# Substitutions at a nanobody interface with a bacterial deaminase-reductase protein

The target is a bacterial bifunctional deaminase-reductase C-terminal domain-containing protein: MAKVVLSFSMSLDGYIAGPNVSVRDGMGVGGERLHEWMFASSGTKAGDGSYSSTEAQDAAEIDLAFSTVGATIVGRRTYDVGLQHWNDTPYPVPSFVLTHNPKPEQQMKSASFRFVTDGVESAVRQACEAAGDKDVVVMGASAAQQVLRAGLADVIRVQVVSVLLGGGTRLFDRLGDAQIELARTRVVTASPGVTHLEFNVINQA

The starting binder is a 115-residue nanobody: QLQLVESGGGLVQAGGSMRLSCAASRNVIYLITGWHRQAPGKQRELVAKILRDTIDYADSVKGRFTISRDNTKNTVYLQMNSLKVEDTAVYYCAAFNIFSLKAYWGQGTQVTVSS

Predicted complex (target, then binder):
Amino acid sequence: MAKVVLSFSMSLDGYIAGPNVSVRDGMGVGGERLHEWMFASSGTKAGDGSYSSTEAQDAAEIDLAFSTVGATIVGRRTYDVGLQHWNDTPYPVPSFVLTHNPKPEQQMKSASFRFVTDGVESAVRQACEAAGDKDVVVMGASAAQQVLRAGLADVIRVQVVSVLLGGGTRLFDRLGDAQIELARTRVVTASPGVTHLEFNVINQA
Amino acid sequence: QLQLVESGGGLVQAGGSMRLSCAASRNVIYLITGWHRQAPGKQRELVAKILRDTIDYADSVKGRFTISRDNTKNTVYLQMNSLKVEDTAVYYCAAFNIFSLKAYWGQGTQVTVSS
């Protein structure tokens, strides 16, 4: 069964991008720090395919994320900022752009962007259909917040980077008045620079 | 597609210096770039990385190695000073796209530090 997954690297103080995000500075001031752990962990897999160091366990989390994605939901700002860097879809699967401003379907080398203007419920439905038995990954703080407010998130997966940014794009903001209950399902504390956390979302609020 | 080609490795005496170069097939300014190394029987480990103006080093090389970048030549450098026998390894240039989460690797260049 397809799951709707919020998957983000974030600072300990909850930011997924630094301040002043723009097309030129897609992660904002200092926000690239949130993904540097991935550079340190790349290529650390042991020769027999096993993960034998703390950085190798971080790399395994990246591999798991890529192997499970069947479609994405992307906020319009994330699409605008990210397109020049991906020069394709962000994953080699269909991407659904949550926006108020329609645009014709955009075919890329690996897959397409479809622009959804009739709300987050429609975006989730279309993405789940496209994903089949694989997961739908939500990209961008605004899209994640809309999915959470609508009670449509199944899993929150966060990489908490050992840094305080002090400002920027806050992931968990503008969620409405109700508390959203979470059940912790996984913790991985491989390298000291990042902590991998996973929660099921209890959609009863 | 991004290609990375290392050069500048070889044999050097302990206490000596060596400069590695990594030529990229295109601009890498928006990528994390840097160097990993793999000593015989060891796992590959991060040595140094650069993204824009932010630079970071492994503790074992801090103060001895310097990473720099020439954006006009799409080249990343690793200046290695006060070399020790334990710095002997294959050095790999690497780049990482933080938006697509893709890593790119060079073929490696051997650095051998003799006593």
């Amino acid at each position: 069964m397809a799951k709707v997954v919020l998957s983000f690297s974030m600072s300990l103080d909850g930011y997924i991008a630094g301040p002043n995000v723009s097309v030129r500075d897609g992660m904002g001031v200092g926000g690239e720090r949130l993904h540097e752990w991935m550079f340190a962990s790349s290529g650390t897999k042991a020769g027999d395919g096993s993960y034998s160091s703390t950085e190798a366990q971080d790399a395994a989390e990246i591999d798991l994320a890529f192997s499970t994605v069947g479609a994405t939901i992307v906020g319009r700002r994330t699409y605008d900022v990210g397109l020049q860097h991906w020069n394709d879809t962000p994953y080699p699967v269909p991407s659904f752009v949550l926006t108020h401003n329609p645009k014709p379907e955009q075919q890329m080398k690996s897959a397409s962007f479809r622009f959804v203007t009739d709300g987050v419920e429609s975006a989730v439905r279309q993405a789940c259909e496209a994903a089949g038995d694989k997961d739908v990954v939500v990209m961008g703080a605004s899209a994640a917040q809309q999915v959470l407010r609508a009670g449509l998130a199944d899993v929150i997966r966060v990489q908490v980077v050992s840094v305080l940014l002090g400002g920027g794009t806050r992931l968990f903001d503008r969620l409405g008045d109700a508390q959203i209950e979470l059940a912790r399902t996984r913790v991985v504390t491989a390298s000291p620079g990042v902590t991998h956390l996973e929660f099921n979302v209890i959609n009863q609020a | 597609q991004l290609q990375l080609v290392e050069s500048g490795g070889g044999l050097v005496q302990a206490g000596g210096s060596m400069r590695l170069s990594c030529a990229a097939s295109r601009n890498v300014i928006y990528l994390i770039t840097g160097w990993h190394r793999q000593a015989p029987g060891k796992q590959r480990e991060l040595v140094a990385k650069i993204l824009r103006d932010t630079i970071d080093y492994a503790d074992s090389v801090k103060g001895r190695f310097t990473i720099s970048r020439d954006n006009t030549k799409n080249t990343v450098y690793l200046q290695m000073n006060s070399l020790k026998v334990e710095d002997t390894a294959v050095y790999y240039c690497a780049a990482f796209n933080i938006f697509s989460l893709k890593a790119y690797w060079g073929q490696g260049t051997q650095v051998t530090v003799s006593s």

The site includes a target helix carrying acidic E32 and E36 beside hydrophobic M38 and F39, the target loop around D25 and M27, and a helical stretch bearing target H85 and W86. The nanobody meets it with all three binding loops (CDR1, CDR2 and CDR3) and part of its framework. Numbering is sequential along each chain, with no antibody scheme applied.

All structures and binding effects here are computed predictions, not measurements. Each trial modifies the baseline, meaning the best design so far.

## Trial 1: F96W

Does F96W cost us anything in binding? Yes, predicted binding falls. In CDR3, F96 rests against target M38 and F39, whereas the tryptophan meets target H85 in a different binding pose. The larger ring probably fits poorly against the helix.

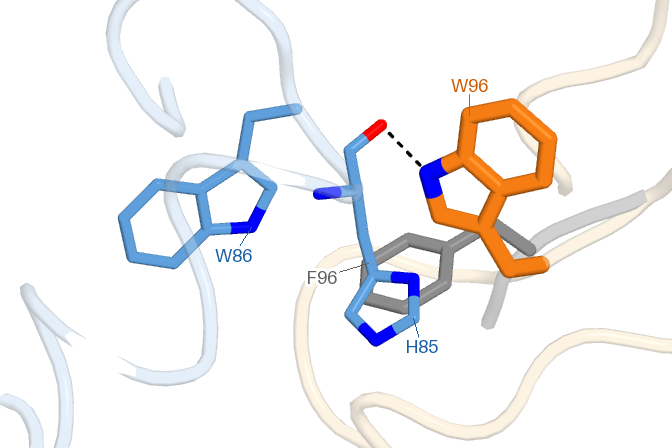
F96W near target H85 and W86, with the old binder laid onto the new pose; the old side chain is gray, the new one orange and target residues blue. Each close-up shows one of several predicted models, with close polar atoms joined by dashes; the text goes by what most predictions agree on, which may be fewer bonds.

## Trial 2: L51V and F96L

Is the L51V/F96L variant a stronger binder than the baseline? Yes, it is predicted to be stronger. In CDR2, V51 keeps the contact with target E32 and adds target E36, while L96 preserves the packing against target M38 and F39. Smaller hydrophobic side chains may let the loops settle against the helix, though neither change is tested alone. Both enter the baseline.

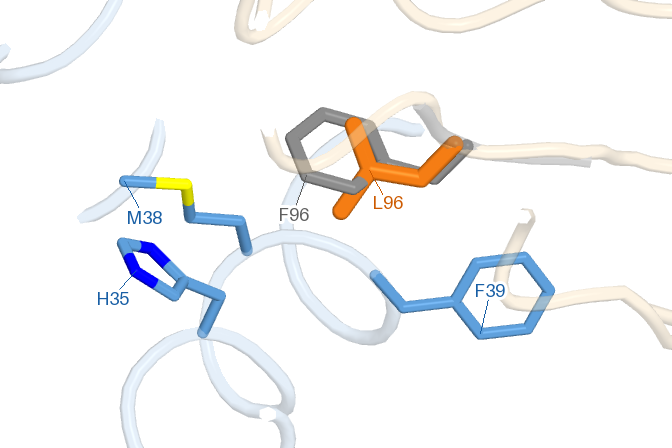
F96L beside target H35, M38 and F39.

## Trial 3: F99M and S100K

Is the F99M/S100K variant going to bind the target worse? Yes, the prediction is worse. M99 retains this CDR3 position's contacts with target G26, M27 and H85 and its backbone hydrogen bond to target W86. K100 lies against target H85 and W86, where serine only grazed the surface. However, binder Y30 and N97 lose their hold on target H85, which may outweigh the gain.

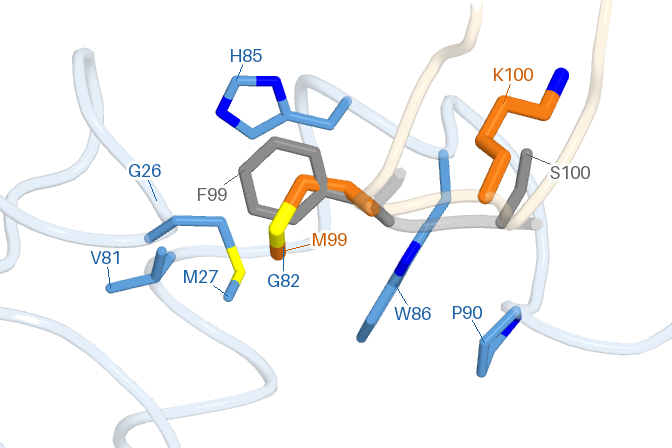
F99M and S100K among target G26, M27, H85 and W86.

## Trial 4: T33Y and A103S

Do T33Y and A103S cost us binding? Yes, the computed loss is large. Before and after, binder position 33 in CDR1 only brushes target F39, and position 103 in CDR3 only brushes target S42. Binder N97 loses its hydrogen bond to target H85, and binder W105 leaves target S42, suggesting an indirect effect.

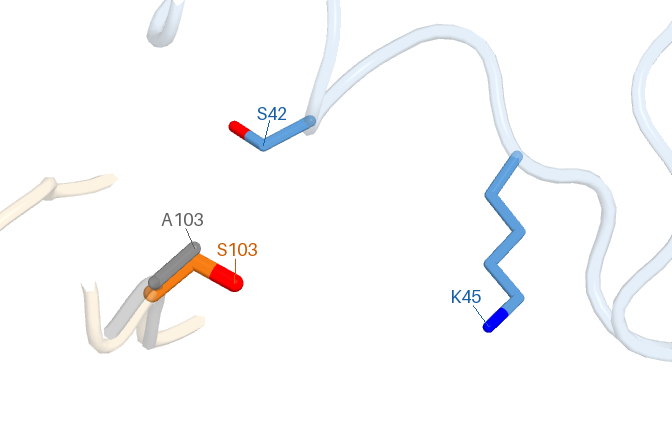
A103S near target S42 and K45.

## Trial 5: A103V

Does A103V make a stronger binder than the baseline? No, the two are predicted to be about equivalent. Valine sits against target S42, which alanine hardly reaches, but a hydrophobic contact with a small polar residue may be worth little. The baseline keeps A103.

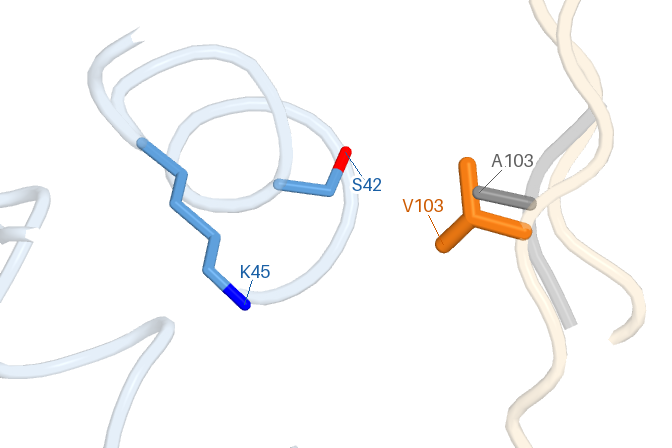
A103V near target S42 and K45.

## Trial 6: R26T, I32Y and F99R

Will the R26T/I32Y/F99R variant bind worse? Yes, it is expected to bind far worse. In the baseline's CDR1, R26 has no stable partner and I32 lies against target E36 and F39; binder F99 covers target G26, M27 and H85. The variant cannot be placed reliably, so its contacts are unknown. Crowding at 32 or charge at 99 could plausibly spoil hydrophobic packing.

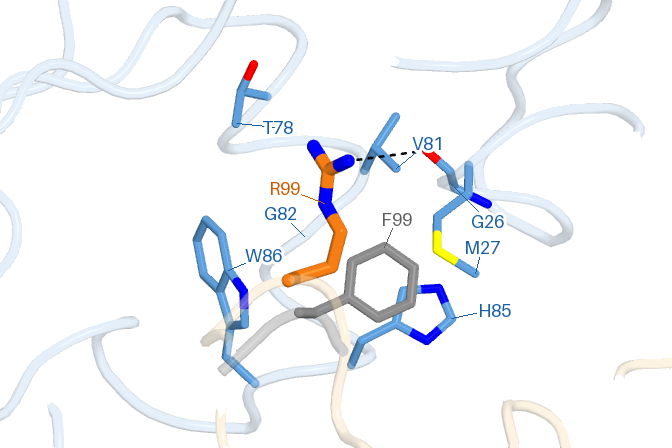
F99R with target G26, M27, H85 and W86.

## Trial 7: N97T, I98P and L101P

Do N97T, I98P and L101P cost us anything? No, predicted binding improves. T97 trades a hydrogen bond to the backbone of target H85 for packing against that residue. Binder position 98 moves from target M27, E32 and H35 to target G26, M27 and H85. Position 101 keeps target F66 and exchanges target M38 for P90 and Y91.

Proline restricts the backbone, so the pair may hold CDR3 in a shape that suits the site. The credit belongs to the three substitutions as a group, and all are carried forward.

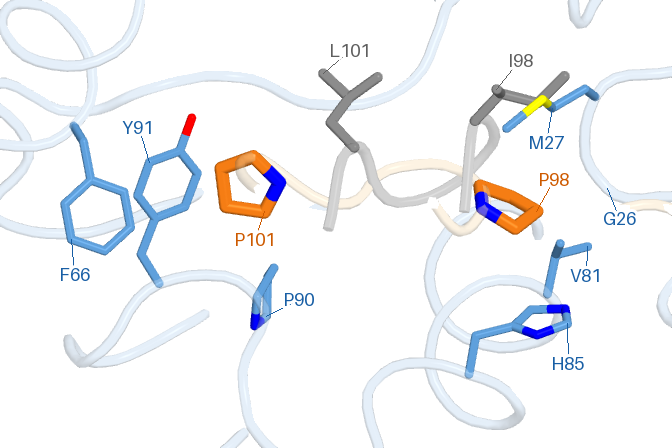
I98P and L101P with target M27, F66, H85, P90 and Y91, the old binder laid onto the new pose.

## Trial 8: R52K

Is the R52K variant a stronger binder than the baseline? Yes, it is modelled as stronger. Like arginine, this CDR2 lysine forms salt bridges with target D25 and E32 and a hydrogen bond to the backbone of target G28. It also packs against target E32, so its slimmer charged end may fit this acidic spot better. K52 joins the baseline.

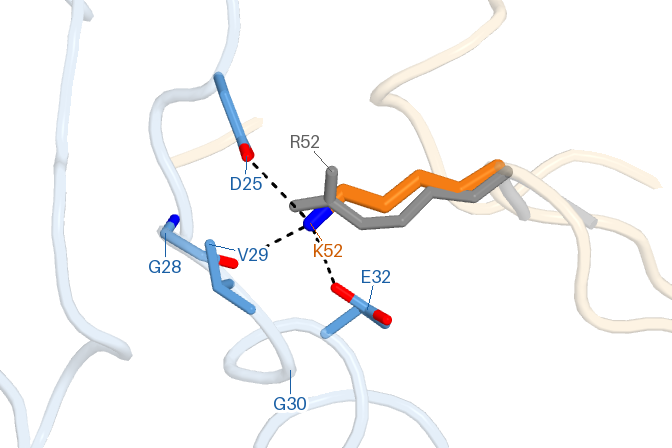
R52K among target D25, G28 and E32.

## Trial 9: T33L and A95M

Is the T33L/A95M variant going to bind worse? Yes, far worse in the prediction. Both positions, in CDR1 and at the base of CDR3, stay at the fringe of target F39. Yet CDR1 changes partners: binder Y30 leaves target R24 and D25, and binder R26 swaps its hydrogen bond from target Q84 to W86. The added bulk may disturb the nanobody's own packing.

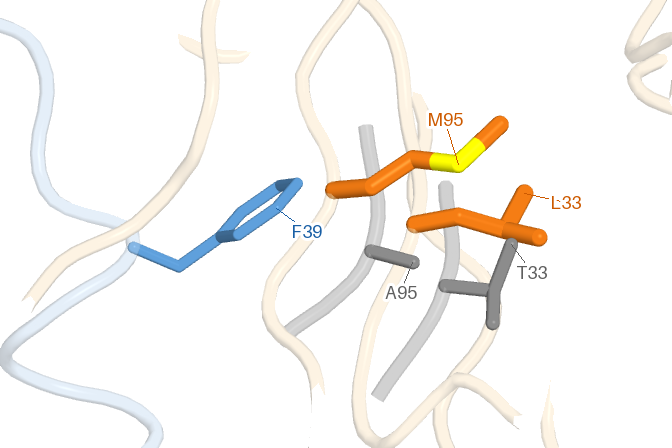
T33L and A95M near target F39.

## Trial 10: K52Y, L96I and P98L

Do K52Y, L96I and P98L cost us binding? Yes, much of the predicted binding is lost. Y52 still reaches the target loop but cannot form the salt bridges to target D25 and E32. I96 keeps target M38 and F39 but drops H35, while L98 adds target V81 and a backbone hydrogen bond to target W86. The pose shifts. Losing the charge is a plausible cause, though the three effects cannot be separated.

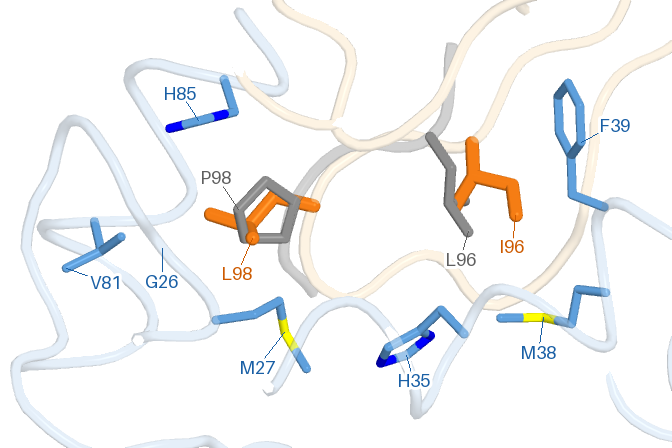
P98L and L96I with target M27, M38, F39, V81 and H85.

## Trial 11: K49H

Is the K49H variant stronger than the baseline? No, it is predicted to be far weaker. K49 in CDR2 lies along target E36 and F39. With histidine the nanobody adopts another pose, in which this residue only skims target D88 and S110. Lysine's salt bridge to target E36 already disappears in trial 7, so its long, flexible chain may be what histidine fails to replace.

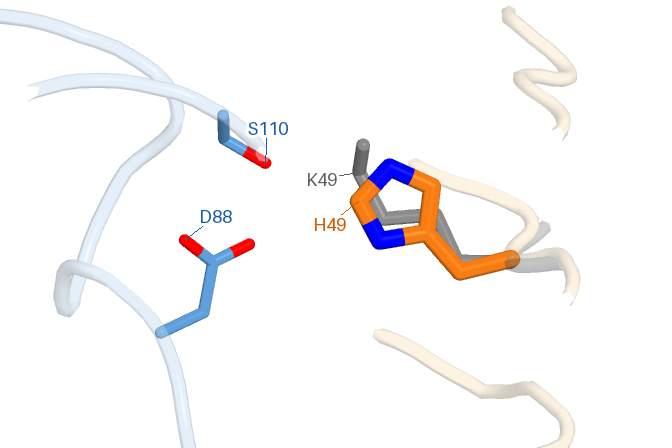
K49H with target D88 and S110, the old binder laid onto the new pose.

## Trial 12: R26Y and A94F

Will the R26Y/A94F variant bind worse? Yes, computed binding is worse. Binder R26 hydrogen-bonds to the backbone of target Q84, whereas Y26 bonds to that of target H85 and W86. Position 94 in CDR3 meets target F39 either way. The pose shifts, parting binder Y30 from target R24 and D25, so the new contacts apparently fail to repay those lost.

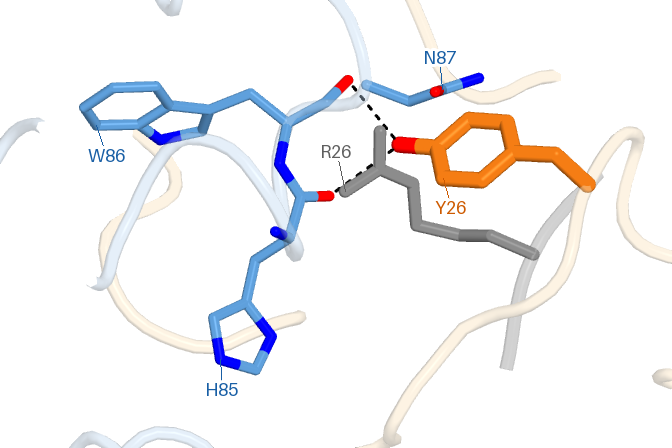
R26Y with target H85, W86 and N87, the old binder laid onto the new pose.

## Trial 13: T33W

Does T33W cost us anything? Yes, the predicted cost is large. Tryptophan makes as little contact with target F39 as threonine does, but binder Y30 loses target R24 and D25, and binder I32 loses target E32. This lone substitution shows that position 33 matters in the model, perhaps because it supports the shape of CDR1.

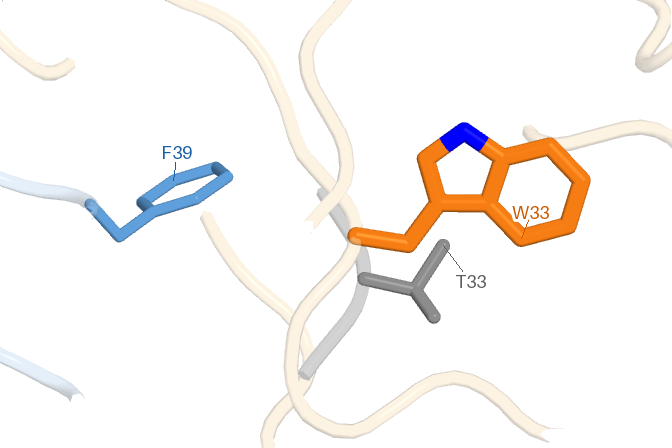
T33W near target F39.

## Trial 14: T33S, V51L and T97N

Is the T33S/V51L/T97N variant a stronger binder? No, it is expected to be far weaker. L51 and N97 restore starting residues and still touch target E32 and H85 respectively, with N97 regaining its hydrogen bond. S33 remains marginal to target F39, while binder I32 and K52 stop packing against target E32. The reversions may be responsible; if serine contributes, position 33 needs threonine's particular shape as well as its small size.

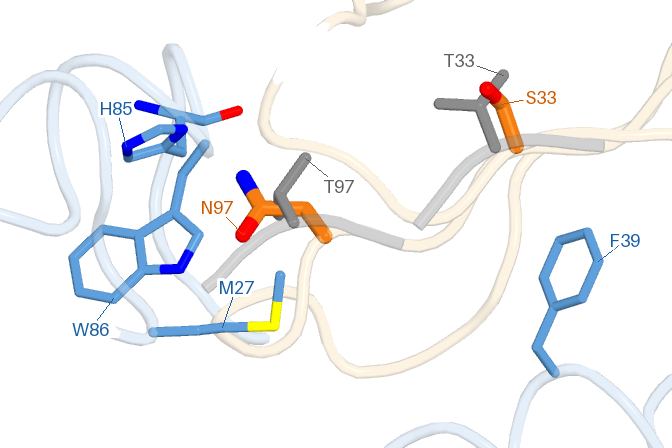
T97N and T33S with target M27, F39, H85 and W86.

## Trial 15: R26G and A95W

Is the R26G/A95W variant going to bind worse? Yes, it is modelled as worse. Glycine gives up the contacts with target Q84 and scarcely reaches target N87, while W95 gains no real grip on target F39. The pose shifts, and binder Y30 again leaves target R24 and D25. Either a looser CDR1 or crowding at position 95 could account for this.

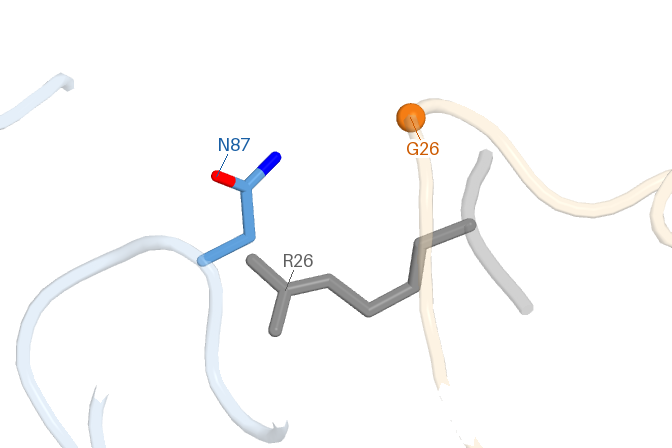
R26G near target N87, the old binder laid onto the new pose.

## Trial 16: L96I and P101H

Do L96I and P101H cost us binding? Yes, predicted binding drops sharply. I96 keeps target H35, M38 and F39 and adds target E36. H101 abandons target F66, P90 and Y91 for target F8 and M38, and in the shifted pose binder H36 loses its hydrogen bond to target F39. Proline probably suits that ring-rich patch better, although isoleucine's branching near the backbone may also hurt.

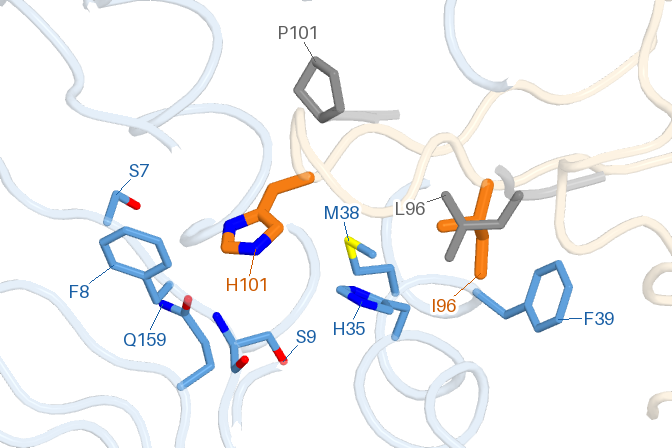
P101H and L96I with target F8, H35, M38 and F39.

## The resulting design

The best design is the baseline from trial 8, carrying L51V, R52K, F96L, N97T, I98P and L101P. It is predicted to bind far better than the start, and its interface is modelled with confidence.

Its sequence is: QLQLVESGGGLVQAGGSMRLSCAASRNVIYLITGWHRQAPGKQRELVAKIVKDTIDYADSVKGRFTISRDNTKNTVYLQMNSLKVEDTAVYYCAALTPFSPKAYWGQGTQVTVSS

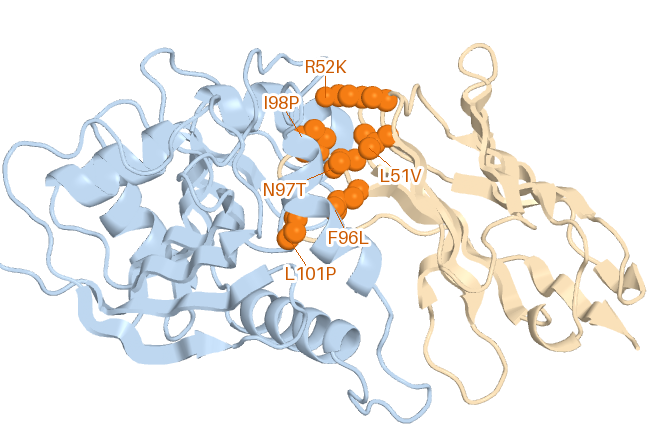
The whole final complex, with the target pale blue, the binder pale orange and side chains that differ from the start as orange spheres.

## What this target wants from a binder

The predictions favor surrounding target F39 with binder I32, H36, L46, K49, A94 and L96, with a long side chain at 49 and a medium hydrophobic one at 96. At acidic target D25 and E32, they favor lysine at binder position 52, next to a compact V51.

In CDR3, the favored set places T97 and P98 against target H85, aromatic F99 against target T78, V81 and W86, and P101 against target F66, P90 and Y91. In CDR1, it keeps R26 on target Q84 and Y30 on target R24 and D25.

The predictions argue against tryptophan at binder position 33 or 96 and histidine at 49. With less certainty, because the substitutions come in groups, they also disfavor other replacements of T33, bulk at 94 or 95, and removal of the charge at 52 or of either proline. Even positions that hardly meet the target deserve care, since changing them can displace the contacts that carry the interface.